Engineer: What is the target?

Analyst: An excisionase from Bacillaceae. In this document, all structures and binding effects are inferred by computation rather than observed.

Engineer: We start from an 80-residue minibinder, and these are the sequences.

Target: MILNELGKLYSVETVAELLDVEEQTIRKWIKEGKLKALKLAGTTLKVAETELERFVLQAFYQSSKGGK

Starting binder: MSTAEIAERIMESVKSKGFSGYESLEDAARFILEKLREYGISSKESIKEMIKAFRKLGKETGDKPFIAAITYKIKRILAQ

Computed backbone of the complex, before any changes:
Amino acid sequence: MILNELGKLYSVETVAELLDVEEQTIRKWIKEGKLKALKLAGTTLKVAETELERFVLQAFYQSSKGGK
Amino acid sequence: MSTAEIAERIMESVKSKGFSGYESLEDAARFILEKLREYGISSKESIKEMIKAFRKLGKETGDKPFIAAITYKIKRILAQ
Repeated sequence: MILNELGKLYSVETVAELLDVEEQTIRKWIKEGKLKALKLAGTTLKVAETELERFVLQAFYQSSKGGK
Repeated sequence: MSTAEIAERIMESVKSKGFSGYESLEDAARFILEKLREYGISSKESIKEMIKAFRKLGKETGDKPFIAAITYKIKRILAQ
């Protein structure tokens, strides 16, 4: 089931709160393609839980290696 | 001892433990939770206040991505 594989869907506001950054930063990352989002009902952006986990793990890995 | 001082000491301990790589994120988050318990910080509300202190420390030290990843994982563990 595609919905089960996506997990929970988060608003940009919730993602910003979870990552402790500004919403503008989340929107910038989505625009740049660094964080994938679903566009619902015209302009509503949602981030799948699985995509957020992928992004977080990549950020942690890059920081632990003195990353770029 | 202030929340800022506690946050600094805990983060120093995390870095001295040398958590790294993809598989270490949950271990680092659980290590921080245990250190918070040692300081008497174990309620969800008090941990949320400590997360604010970690965020502020991340801004000051330039460790924002590391702090963001760890606080995300802590929040996920608390939600279980």

What does the site look like?

Analyst: One stretch of the target, from E17 to E22, mixes acidic and hydrophobic residues, with T25, W29 and K34 further along. A helical stretch contributes L52, E53, F55, V56, L57, A59, F60, Y61 and S63. The starting binder has no reliably predicted position on the target.

Engineer: What does R76->K, in the binder's fourth helix, do?

Analyst: It is computed to be favorable, so this mutant becomes the incumbent, the design to beat. The model now places the binder, with K76 forming a salt bridge to target E49. Both side chains are positive, so lysine's shape or reach may matter, though there is no dependable earlier pose to compare.

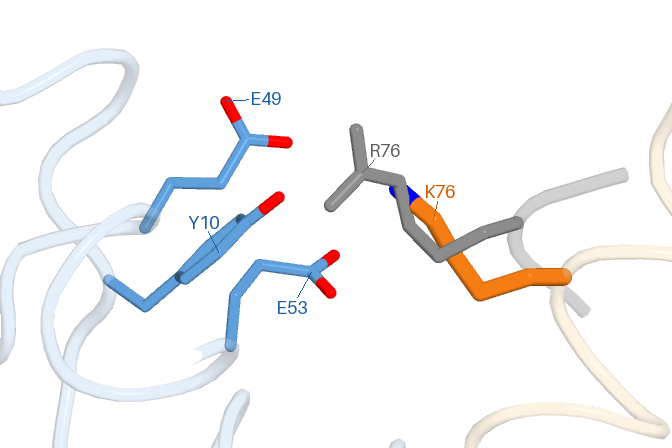
R76->K is shown near target Y10, E49 and E53, with the old side chain gray, the new one orange and target residues blue. The close-ups each come from a single predicted structure, whose polar contacts are dashed; the text counts only contacts that most of the models share.

Engineer: And K64->E, in the same helix?

Analyst: This mutant is expected to be a stronger binder and takes over as incumbent. Either side chain only grazes target T25, so local contacts do not explain the charge reversal's benefit. Elsewhere, binder Y22 comes to rest against target Y61.

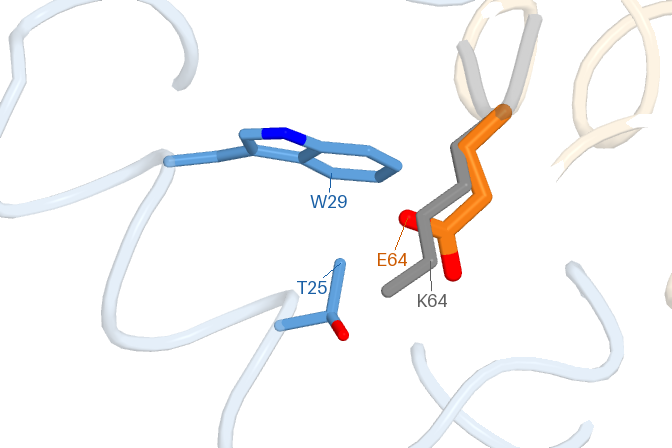
K64->E is shown with target T25 and W29.

Engineer: What about A28->M, in the second helix?

Analyst: It is computed to be strongly unfavorable, and the incumbent stays. Binder A28 sits against target F60, whereas the methionine mutant cannot be placed with confidence. A methyl group probably suits that space, and a longer side chain may crowd the ring.

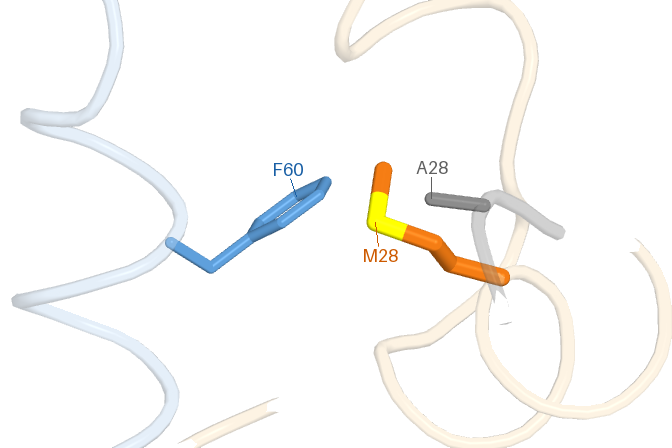
A28->M is shown beside target F60.

Engineer: How does Y72->L fare, in the fourth helix?

Analyst: A much weaker binder is expected, so it is dropped. Binder Y72 lies against target L19, L52, E53 and V56, and hydrogen-bonds to E53. With leucine the pose becomes uncertain. Leucine is hydrophobic too, but lacks the broad ring and hydroxyl that seem to suit a greasy patch with an acidic edge.

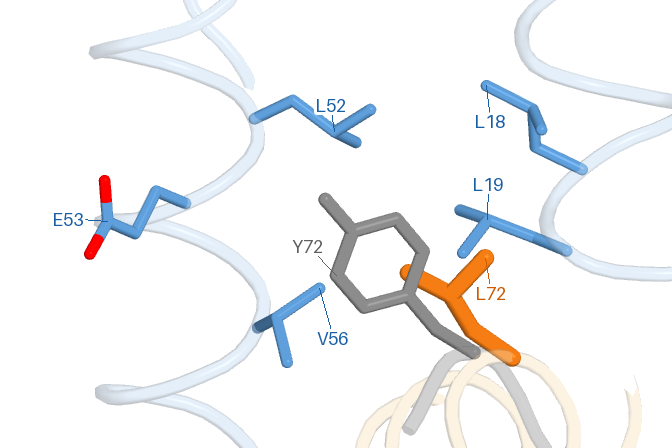
Y72->L is shown among target L18, L19, L52, E53 and V56.

Engineer: What happens with L25->W, in the second helix?

Analyst: The substitution is computed to be unfavorable and is not kept. Binder L25 nestles against target L57 and F60, while tryptophan leaves no dependable pose. Its large, rigid ring may not fit where leucine does.

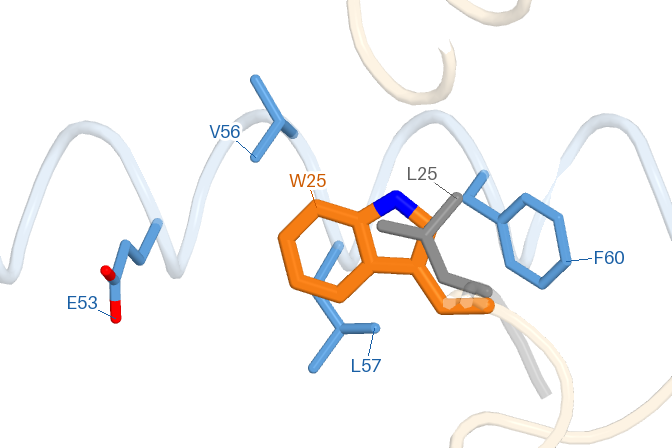
L25->W is shown with target E53, V56, L57 and F60.

Engineer: And Y22->F, in a binder loop?

Analyst: This mutant is expected to be a weaker binder, leaving the incumbent in place. Tyrosine rests on target Y61, but phenylalanine only brushes target F60, and binder A69 loses its packing against F60. Removing the hydroxyl may change how the loop settles, although no hydrogen bond to the target accounts for it.

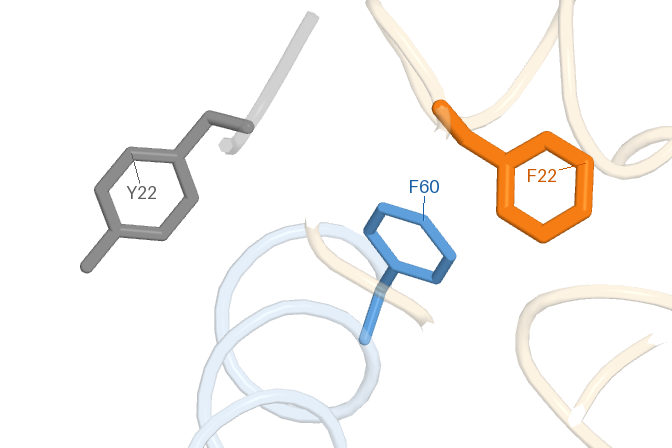
Y22->F is shown near target F60, with the old binder laid onto the new pose.

Engineer: What does S20->A do in that loop?

Analyst: It is computed to be unfavorable and is set aside. Serine lightly touches target S64, while alanine makes no consistent contact, and binder Y22 shifts from target Y61 to F60. The serine hydroxyl may help shape the loop.

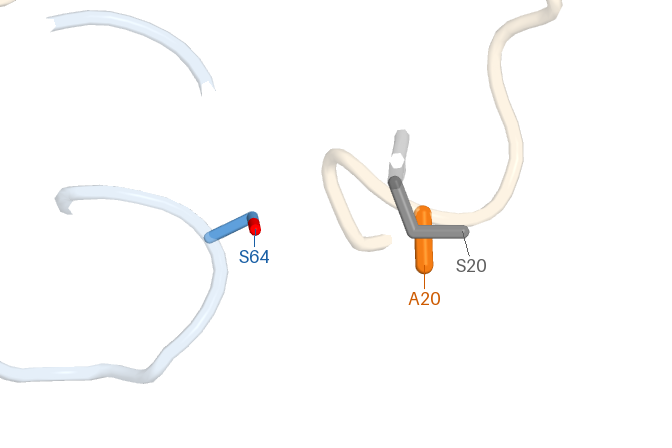
S20->A is shown near target S64.

Engineer: How about P65->E, in the fourth helix?

Analyst: This mutant is expected to be a much stronger binder and becomes the incumbent. Proline lies against target W29. Glutamate keeps that contact, also lies along target K34, and forms a salt bridge with it. That charge pairing plausibly drives the gain, and replacing proline may also suit the helix. The gain comes despite the like charge of nearby target E32 and the loss of binder Y22's contact with Y61.

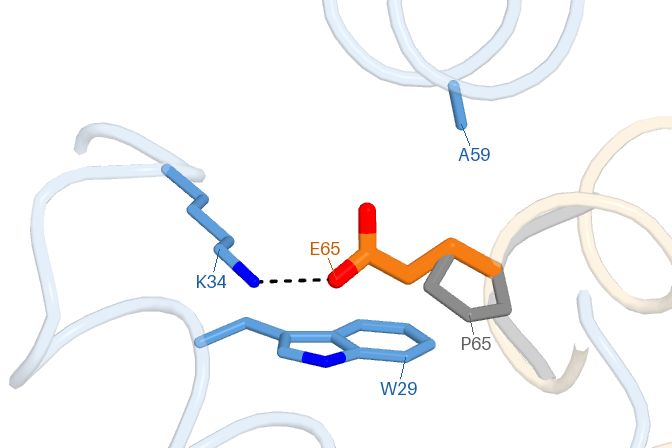
P65->E is shown with target W29, K34 and A59.

Engineer: What if G21->Y, Y22->F, R55->E and T71->L come together?

Analyst: The combination is computed to be strongly unfavorable, and none is kept. In the binder's loop, G21 grazes target Y61 and Y22 has no regular partner. In the third helix, R55 lies against target D20, with a salt bridge and a hydrogen bond to its backbone. In the fourth, T71 skims target L18, L19 and D20. The mutant has no trustworthy pose. Lost loop flexibility, charge repulsion or crowding could contribute, but no single substitution can be blamed.

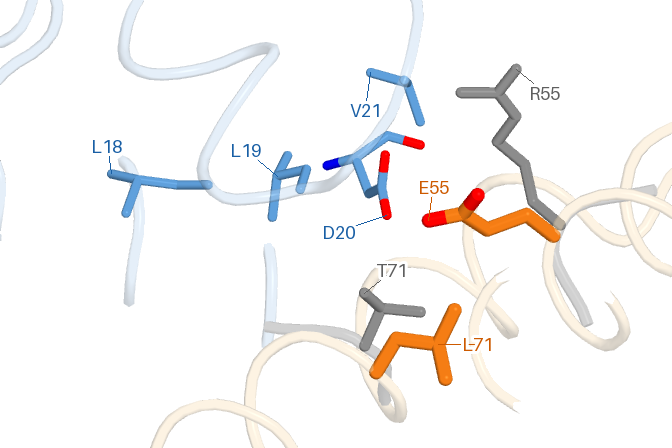
R55->E and T71->L are shown with target L18, L19, D20 and V21.

Engineer: And F19->S in the loop, with E64->S, F66->H and A69->S in the fourth helix?

Analyst: Together they are expected to give a much weaker binder, so the incumbent holds. Binder S19 still touches target F60 but loses the backbone hydrogen bond to target S64. Binder S64 grazes only W29, where glutamate also reaches T25. H66 retains target F60 and S63, adding a hydrogen bond to S63, and S69 retains V56 and F60. Binder E65 gains a hydrogen bond to W29, but A68 leaves that ring and R55 loses its salt bridge to D20. Putting polar groups in place of two phenylalanines around F60 may be costly, though the effects cannot be separated.

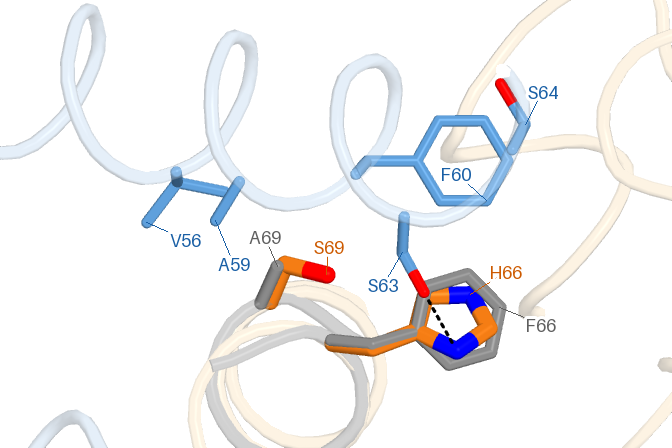
F66->H and A69->S are shown with target V56, A59, F60, S63 and S64.

Engineer: What does Y72->D do?

Analyst: It is computed to be highly unfavorable and is rejected. Tyrosine here covers target L18, L19, L52, E53 and V56, hydrogen-bonding to E53, while the aspartate mutant has no reliable placement. A short acid would probably leave the hydrophobic patch uncovered and repel E53.

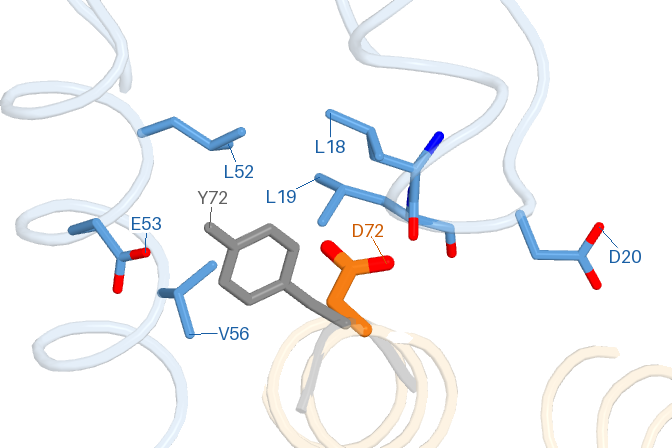
Y72->D is shown with target L18, L19, D20, L52, E53 and V56, the mutant laid onto the earlier design's pose.

Engineer: And A69->V?

Analyst: Expect a far weaker binder, so alanine stays. Binder A69 tucks against target V56 and F60, and with valine the model no longer settles on a pose. The space seems too tight for a branched side chain.

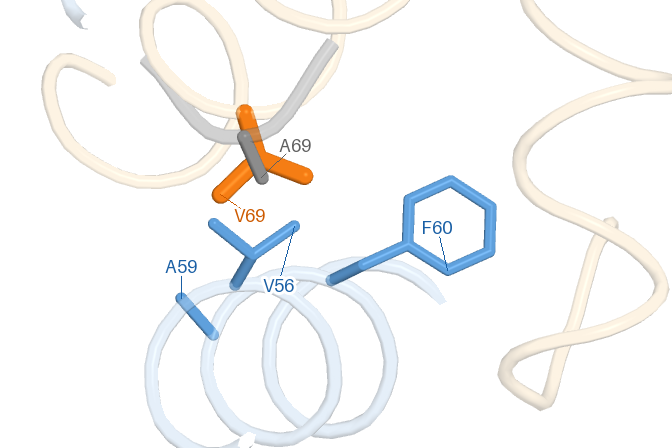
A69->V is shown beside target V56, A59 and F60.

Engineer: What about K75->R, also in the fourth helix?

Analyst: This is computed to be strongly unfavorable and is not carried forward. Arginine keeps lysine's hydrogen bond to the backbone of target E17 and adds packing and a salt bridge with D20. Binder R55 also gains contact with target V21, while A69 loses F60. The bulkier group might shift the helix, but the contacts do not explain so large a setback.

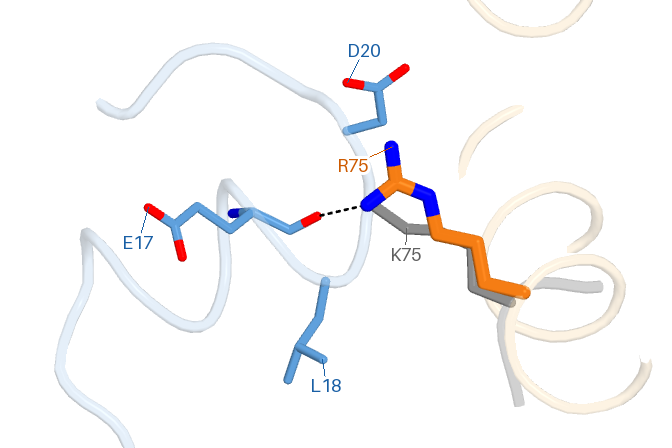
K75->R is shown with target E17, L18 and D20.

Engineer: How do S13->K, I51->F, A69->S and K73->Q fare together?

Analyst: The mutant is expected to be a stronger binder, and all four enter the incumbent. Binder positions 13, in the first helix, and 73, in the fourth, have no persistent target contact before or after. In the third helix, F51 only brushes target D20, where isoleucine packs. S69 keeps V56 and F60, suggesting that serine is small enough. Binder F19 gains target Y61, while L25 loses L57, A68 loses L19, and R55 loses its hydrogen bond to D20's backbone. These shifts do not clearly explain the gain, and no substitution earns individual credit.

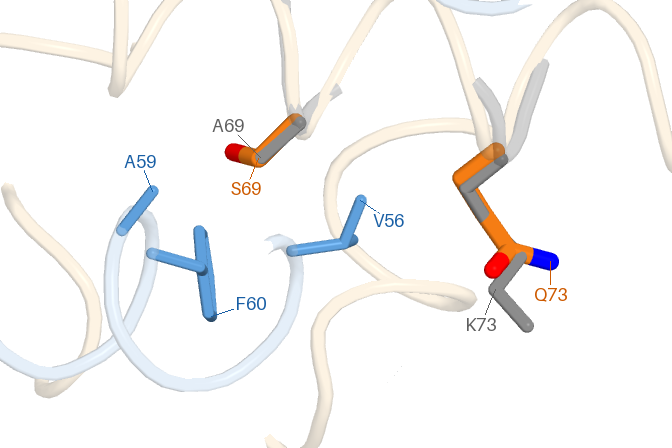
A69->S and K73->Q are shown with target V56, A59 and F60.

Engineer: What happens with R55->D?

Analyst: It is computed to be about neutral, so the incumbent remains. Arginine's packing and salt bridge with target D20 give way to aspartate resting on V21, near the like-charged E22. New contacts may compensate: binder F51 packs against D20, E64 pairs with target K28, and L25's backbone hydrogen-bonds to Y61. R55's salt bridge appears dispensable in this design.

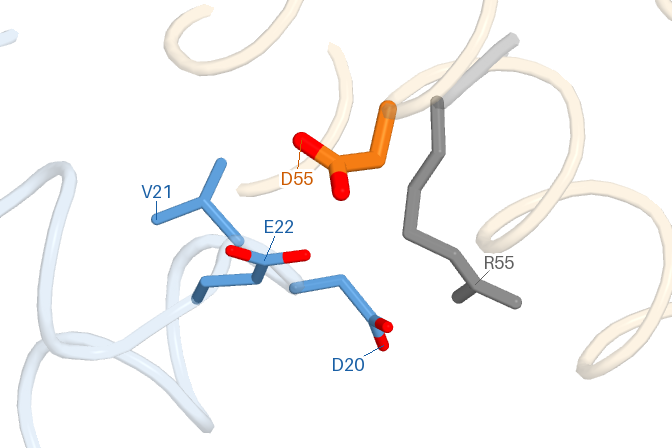
R55->D is shown with target D20, V21 and E22.

Engineer: And Y72->L on this incumbent?

Analyst: The mutant is expected to be a weaker binder and is not adopted, though the penalty is smaller than before. Leucine keeps target L18, L19, L52 and V56, but loses both packing and hydrogen bonding with E53. Binder K75 trades its D20 salt bridge for a hydrogen bond to L18's backbone, while E64 gains target W29 and A68 regains L19. Hydrophobic contact alone seems an incomplete replacement for tyrosine.

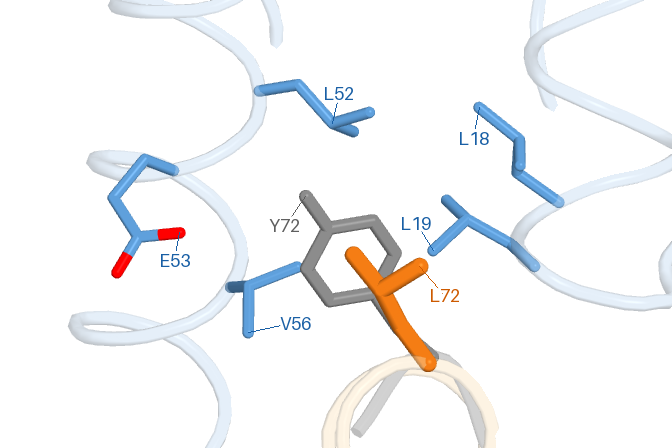
Y72->L is shown with target L18, L19, L52, E53 and V56.

Engineer: Which design is best overall?

Analyst: The one carrying S13->K, I51->F, K64->E, P65->E, A69->S, K73->Q and R76->K. It has a confidently modelled interface and is expected to be a much stronger binder than the start.

Its sequence is: MSTAEIAERIMEKVKSKGFSGYESLEDAARFILEKLREYGISSKESIKEMFKAFRKLGKETGDEEFIASITYQIKKILAQ

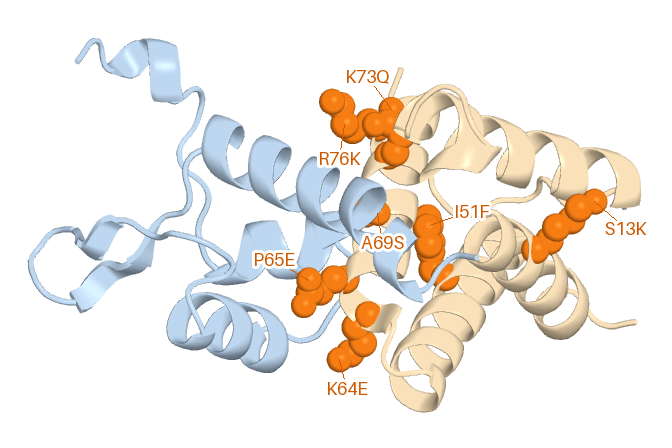
The whole final complex is shown with the target pale blue, the binder pale orange and side chains that differ from the start as orange spheres.

Engineer: What does this target want from a binder?

Analyst: The predictions favor a close, mostly hydrophobic fit around target F60, supplied by binder F19, L25, A28, F66, S69 and I70. They favor leucine over tryptophan at 25, alanine over methionine at 28, and alanine or serine over valine at 69. Tyrosine is preferred at 72, covering target L18, L19, L52 and V56 while hydrogen-bonding to E53.

Around that core, they favor complementary charges: binder E65 with target K34, K59 with E22, K75 with D20, and K76 with E53, its partner in the final model. Position 55 tolerates either arginine or aspartate. The predictions argue against added bulk around F60, leucine or aspartate at 72, arginine at 75, and removing the loop hydroxyls at 20 and 22. An extra salt bridge does not by itself guarantee stronger predicted binding.